# A two-helix minibinder against a Bacillaceae MerR-type protein

The starting design was a 74-residue minibinder with two helices lying against the helices of its target, an HTH merR-type domain-containing protein from Bacillaceae. All structures here were computed, so every binding effect is a prediction, not a measurement.

Target: MDKTESPGLENLDNNQDTNLDEAFTIKEVANFIDETPNVVRNWFKELRDYIPHEKNSSGYNVYRKDGIERFKEIKALHRQQGWSMRQIGHYFATGGESFKPEPEKSAGELLAEEIRGLREEISALRQENKEIKEHLANQEKFNLSLMERLQQAERGTIERDRLLMESLNETREAKKLMAATNERLDKNLDDKPDNGSPEQKKGFFARLFGM

Starting design: SLLSEEEREGIRELIRWFRDIREAKRRQIAIDRFLAAATGDPGDREQFERQIAFIESSDRKTARVIARLEALLA

The predicted pose of the binder on its target:
């Protein structure tokens, strides 16, 4: 058959047949799902009750195909959808019918947690947007320099010069849009105390949700 | 619903502001791609490609924030 190097590292002797009963160590599982052993070990510690496993003759935890598939599912929920181990555990505990843990938290508590998570992510995005604004300023300088270099090396066509000028105008418009939006976000999301009034202004989420 | 109509309107306004930021990021990416193609200098091209990757990552995070805000309104 095709016995070339198609089984690269999997070309070892361990794939003679499908071997659905083969059990793997946590290190082998980590390799299969492209994670470090420490990460997979932490996931097992947090989600043990939901991960099929057994002990080998030496007392180590080993995992069969169903366990490996559960680790793949955990990876997808955590890495692709951003779920915490607690959220994943709640999802498994409810058979996939609820994202939120019903027995321990009210709808109001879940809303408050979501709002807090949004505030944190928005804060990080505001910092990234400041970096992008700085890139726009540097891009204006680069565009002008590129136009000069092209004119010096060879005479640019009227069409090329028009396209570069249009790029500069679009950069200026993007900078205006980013700056205006960042200012509105700063004005509405910052809850900084000022000496301007006895009652401190509260941020957008504090004003809307009383937090 | 746990959200008042005033609160829902505030969230809608916030969504509109983040959509404006996405438009600015998309414009920046388009410009960076044009300049990367126009330069001819491999160093310049590599720098623009790094900038594009950063902005694309930031835009995906912005889209996720919008989706989470929209879920509050559902």
């Amino acid at each position: 058959m095709d016995k070339t190097e198609s089984p690269g590292l999997e070309n070892l002797d361990n794939n003679q047949d499908t071997n659905l009963d083969e059990a793997f160590t946590i290190k082998e599982v980590a390799n299969f799902i492209d994670e470090t052993p420490n990460v997979v070990r932490n996931w097992f510690k947090e989600l043990r009750d939901y991960i099929p496993h057994e002990k080998n003759s030496s007392g180590y935890n080993v995992y069969r195909k169903d366990g490996i598939e559960r680790f793949k599912e955990i990876k997808a929920l955590h890495r692709q959808q951003g779920w915490s181990m607690r959220q994943i555990g709640h999802y498994f505990a409810t058979g996939g019918e609820s994202f939120k843990p019903e027995p321990e938290k009210s709808a109001g508590e879940l809303l408050a947690e979501e709002i807090r998570g949004l505030r944190e992510e928005i804060s990080a995005l505001r910092q990234e947007n400041k970096e992008i604004k700085e890139h726009l300023a540097n891009q204006e300088k680069f565009n002008l320099s590129l136009m000069e270099r092209l004119q010096q090396a060879e005479r640019g066509t009227i069409e090329r010069d028009r396209l570069l000028m249009e790029s500069l105008n679009e950069t200026r418009e993007a900078k205006k849009l980013m700056a205006a939006t960042n200012e509105r976000l700063d004005k509405n999301l910052d809850d900084k105390p000022d000496n301007g009034s006895p009652e401190q202004k509260k941020g957008f989420f504090a004003r809307l949700f009383g937090m | 619903s746990l959200l008042s109509e005033e609160e829902r309107e505030g969230i809608r306004e916030l969504i509109r502001w983040f959509r404006d930021i996405r438009e600015a990021k998309r414009r920046q990416i388009a410009i960076d791609r044009f300049l990367a193609a126009a330069t001819g200098d491999p160093g310049d091209r590599e720098q623009f490609e790094r900038q594009i990757a950063f902005i694309e990552s930031s835009d995906r995070k912005t889209a996720r924030v919008i989706a989470r805000l929209e879920a509050l309104l559902a």

Binder helix 1 ran from the target's Leu208 and Phe209, past Met178, to Leu163. Helix 2 returned along target residues Phe142 to Glu114, mixing hydrophobic contacts with salt bridges.

## The glutamate stripe and the central patch

Against the starting design, E7Q/R68P likely lost on binding by a wide margin. Binder Glu7 had rested on target Leu208 and Phe209, while Arg68 had paired with target Glu114 and Glu121 and covered Leu118. The variant could not be placed reliably on the target. Proline removes the charge and probably disrupted helix 2, although it was never tested alone.

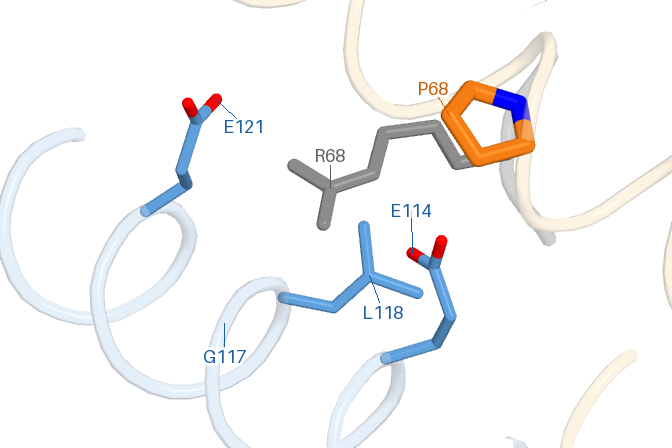
R68P near target Glu114, Leu118 and Glu121, with the old side chain gray, the new one orange and target residues blue. Throughout, dashed lines are the polar contacts of just the one model drawn; the text follows the consensus of the predictions, so the two can differ.

Applied to the starting design, E7Q/Q28L favored predicted binding and became the running best. Binder Gln7 kept the old packing and added a hydrogen bond to the backbone of target Leu208. Binder Leu28 gave up a side-chain hydrogen bond to target Gln139, stayed on Leu136 and reached Ala174, nonpolar neighbors that suit leucine. Either substitution, or both, could account for the gain.

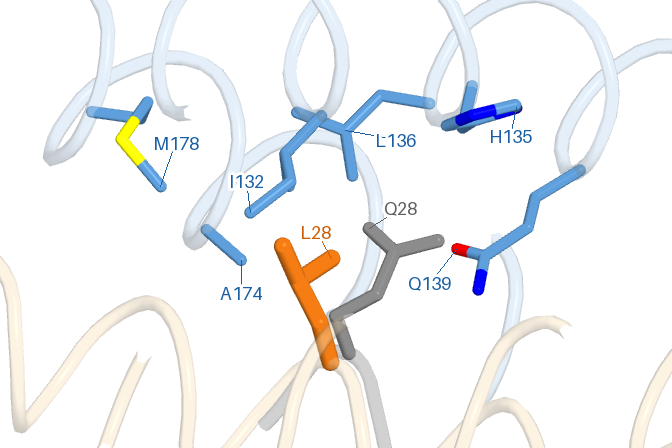
Q28L among target Leu136, Gln139 and Ala174.

## Salt bridges and the turn between helices

Built from the running best, D44L was the weaker predicted binder. Binder Leu44 still met target Phe142 but could not replace aspartate's salt bridge to Arg149, a plausible source of the loss.

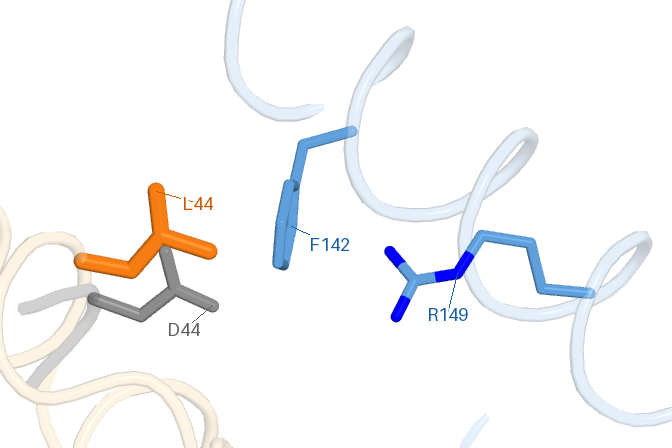
D44L beside target Phe142 and Arg149.

The modeled interface after R64K was plausibly as stable as before, and the running best kept arginine. Binder Arg64 had bridged to target Glu121, whereas lysine found no lasting partner, and binder Arg68 also let go of Glu121. Those bridges may have contributed little, as is common where water competes for charges.

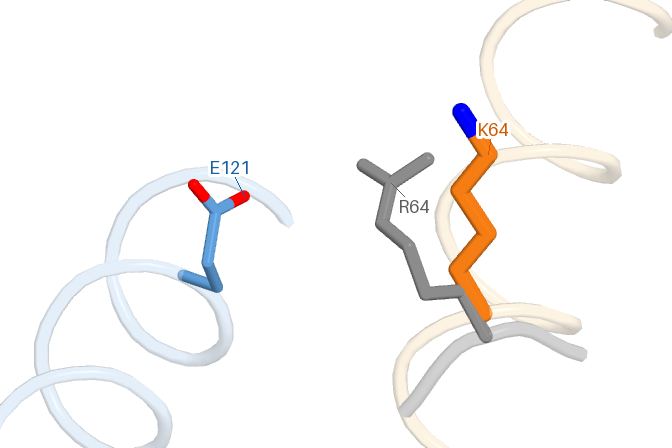
R64K opposite target Glu121.

With A38G, predicted affinity fell below that of the running best. Binder Ala38 had only grazed target Leu146, and glycine made no persistent contact. So small a contact explains little; glycine's flexibility may have loosened helix 1.

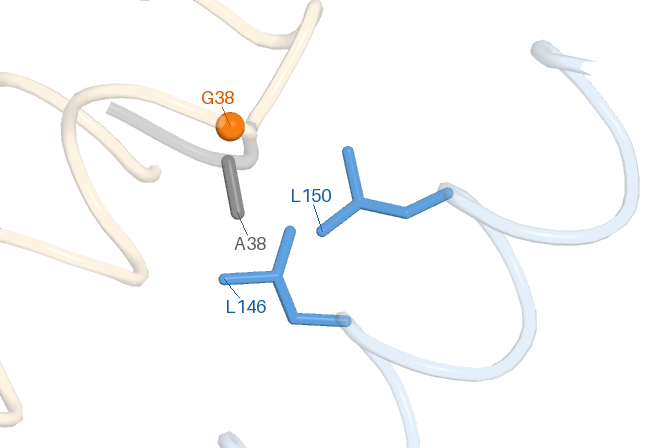
A38G near target Leu146 and Leu150.

## Around the target's Leu208 and Phe209

Against the running best, I11F/F18A likely lost on binding. Binder Phe11 extended isoleucine's contact with target Phe209 to Ile115 and Leu208. However, Ala18 no longer reached target Ile122, Leu125 or Leu185. The gap left by that ring may have outweighed the added packing, though the substitutions were not separated.

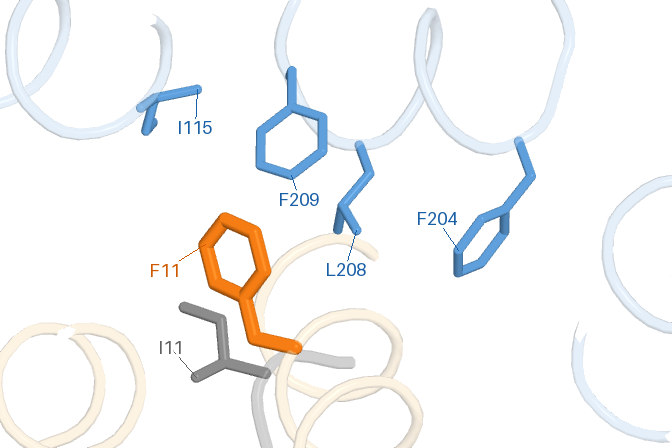
I11F among target Ile115, Phe204, Leu208 and Phe209.

Applied to the running best, Q7D/F48L disfavored modeled binding. Binder Asp7, shorter and charged, lost the hydrogen bond to target Leu208 and the packing there and on Phe209, merely brushing Phe204. Binder Ile11 also came off Phe209. Leu48 still touched target Phe142, so the visible damage centered on position 7, but losing the aromatic ring could also have mattered.

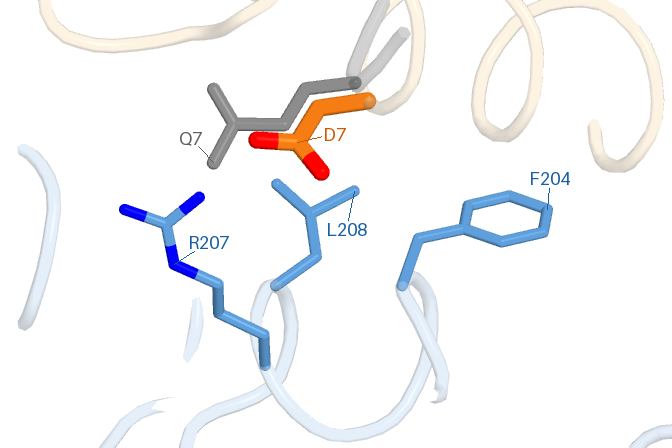
Q7D near target Phe204, Arg207 and Leu208, with the old binder overlaid on the new pose.

The L3W variant was predicted to bind more weakly than the running best. Binder Trp3 touched target Leu111 and Phe209, just as leucine had, while neighboring binder residues Leu2, Glu6 and Gln7 lost packing. The bulky indole perhaps pushed this segment out of place.

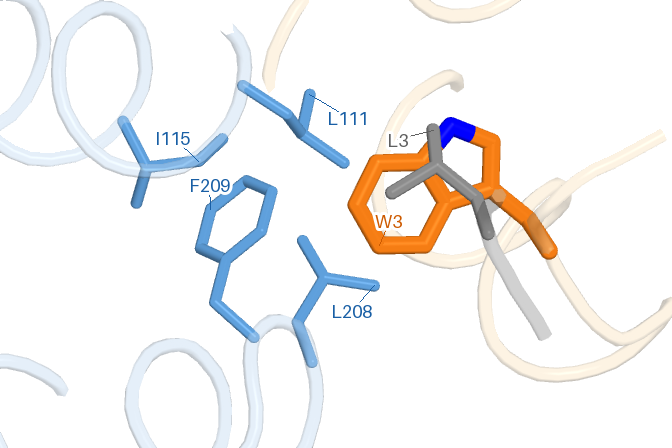
L3W beside target Leu111, Ile115, Leu208 and Phe209.

## Along helix 1

After K25Q/L28Q, the modeled interface was plausibly less stable than that of the running best. Binder Gln25 lay against target Met178 without lysine's hydrogen bond to Asn129. Restoring Gln28 kept target Leu136 but lost Ala174, as did binder Arg27. This fit a preference for leucine at 28 without isolating it.

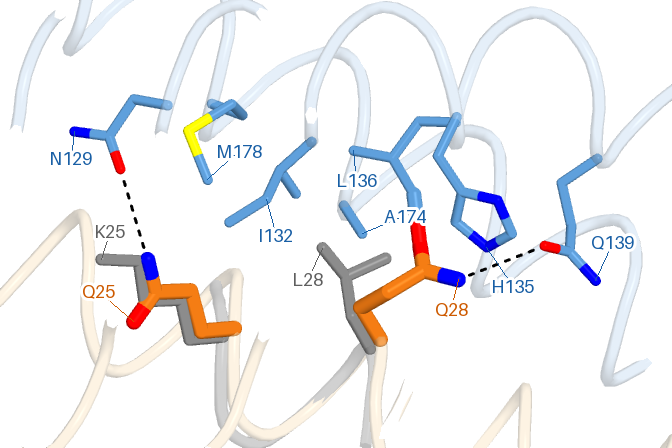
K25Q/L28Q among target Asn129, Leu136, Ala174 and Met178.

With L3Y/Q7I, expected affinity dropped far below the running best. Binder Tyr3 kept target Leu111 and Ile7 kept Leu208, but both lost Phe209, and isoleucine's side chain could not hydrogen-bond to the target backbone. Together they probably weakened the binder's N-terminal anchor.

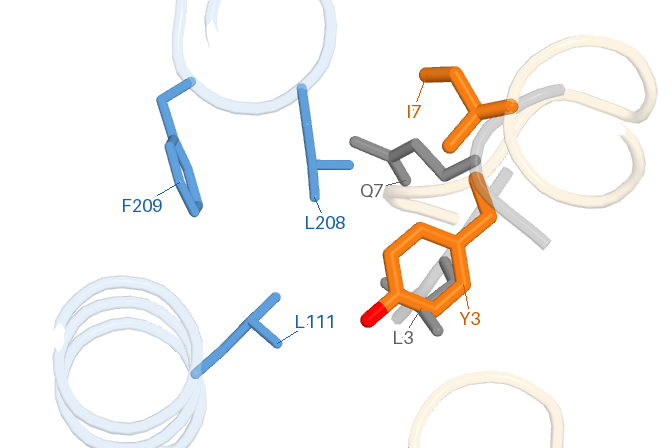
L3Y/Q7I beside target Leu111, Leu208 and Phe209.

Against the running best, E13Q likely won on binding, and it was carried forward. Neither glutamate nor glutamine at binder position 13 held on to the target, although binder Trp17, a helical turn away, gained contact with target Thr181. The contacts offer no direct explanation; removing the charge may have acted indirectly.

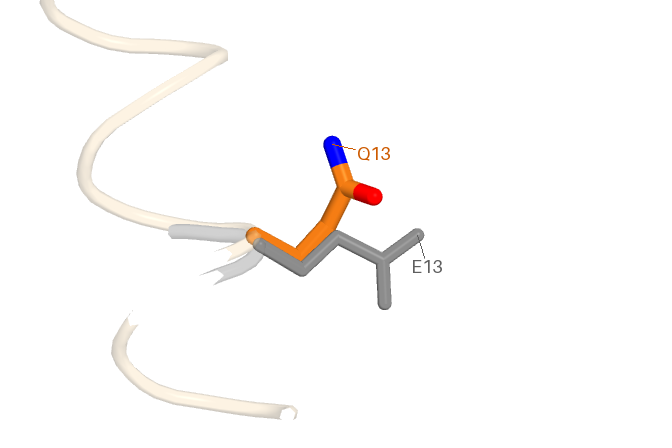
E13Q, with no target residue near enough to draw.

Applied to that running best, R27I/I31V favored predicted binding, and both substitutions were kept. Binder Ile27 retained arginine's contact with target Ala174 and added Glu170. The smaller Val31 stayed on target Gln139 and exchanged Glu170 and Thr171 for Ser167. Sitting a turn apart, these compact side chains may have fitted the target helix better as a pair.

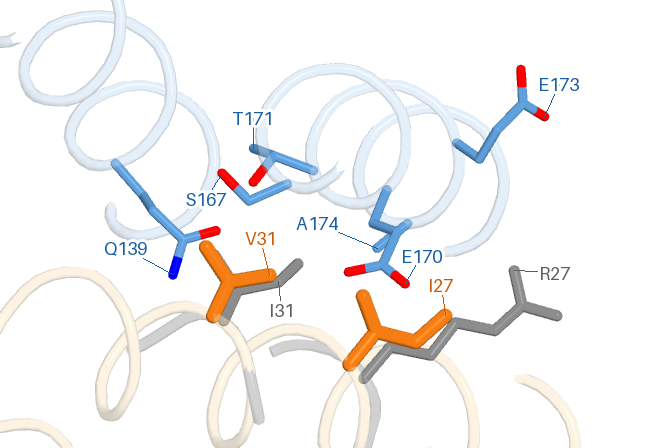
R27I/I31V facing target Gln139, Ser167, Glu170, Thr171 and Ala174.

## The surfaces around Leu185 and Gln139

Built from the new running best, W17L/I55T was predicted to be neither stronger nor weaker, and was set aside. Binder Leu17 kept target Thr181, Arg184 and Leu185 but lost Asn188. Where Ile55 had pressed against target Ile132, threonine only skimmed Ile132 and His135. New packing of binder Ile21 on target Leu185 and binder Phe54 on target Glu131 may have compensated.

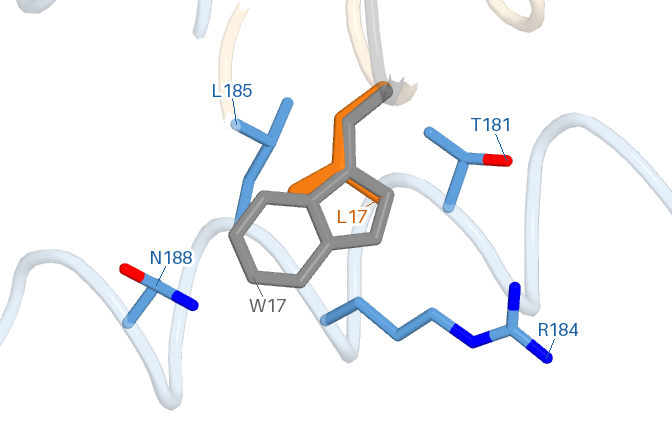
W17L beside target Thr181, Arg184, Leu185 and Asn188.

After D32G, the computed interface was plausibly as stable as before, leaving the running best unchanged. Binder Asp32's hydrogen bond to target Gln139 gave way to a glancing contact, and binder Gln51 lost its bond to target His135. Neither bond appeared essential.

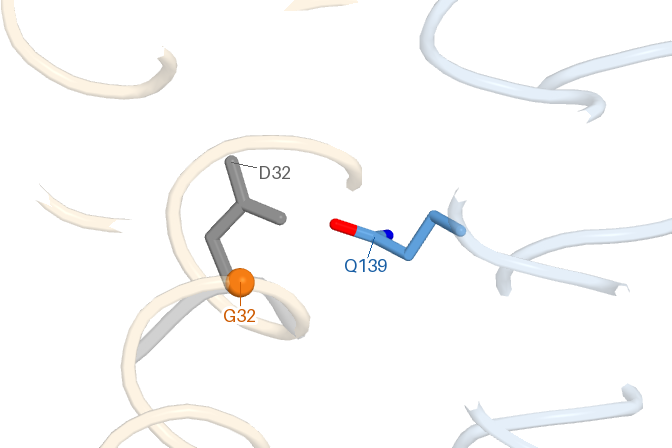
D32G next to target Gln139.

With W17L alone, predicted affinity was lower than that of the running best. Binder Leu17 again fell short of target Asn188, suggesting that tryptophan's broad ring was useful. Binder Asp20 gained target Thr181, but the extra Ile21 and Phe54 packing seen alongside I55T was absent, which might explain the different outcomes.

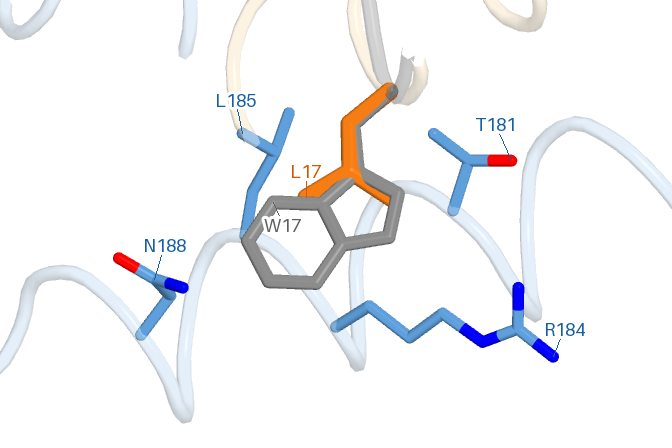
The single substitution W17L against target Thr181, Arg184, Leu185 and Asn188.

## The whole interface

The best design carried E7Q/E13Q/R27I/Q28L/I31V. It was predicted to bind far better than the start, with a confidently modeled interface.

Final design: SLLSEEQREGIRQLIRWFRDIREAKRILIAVDRFLAAATGDPGDREQFERQIAFIESSDRKTARVIARLEALLA

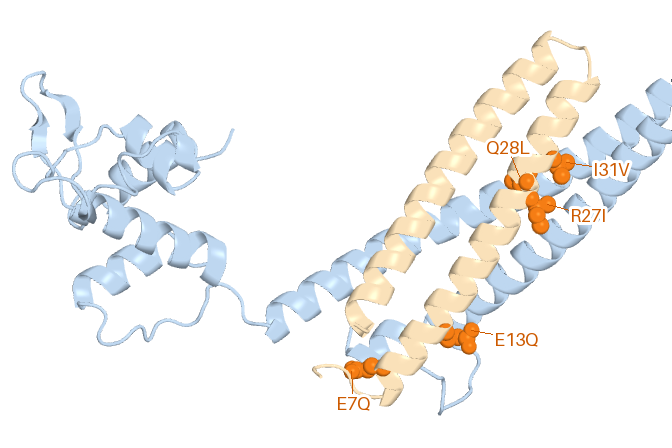
The final complex, with the target pale blue, the binder pale orange and side chains that differ from the start as orange spheres.

The predictions favored a snug anchor on target Leu208 and Phe209, with leucine at binder position 3 and a hydrogen-bonding glutamine at 7. Further along the binder, they favored neutral Gln13, large aromatics at 17 and 18, Lys25 reaching target Asn129, and aliphatic side chains at 27, 28 and 31. Many of these preferences came from paired substitutions, so individual contributions remain uncertain.

Aspartate was preferred over leucine at binder position 44, although its bridge to target Arg149 was not evident in the final model. Position 64 tolerated lysine and 32 tolerated glycine. The predictions argued against bulky aromatics at 3, glycine at 38 and, most likely, proline in place of the Arg68 that faced the target's glutamates.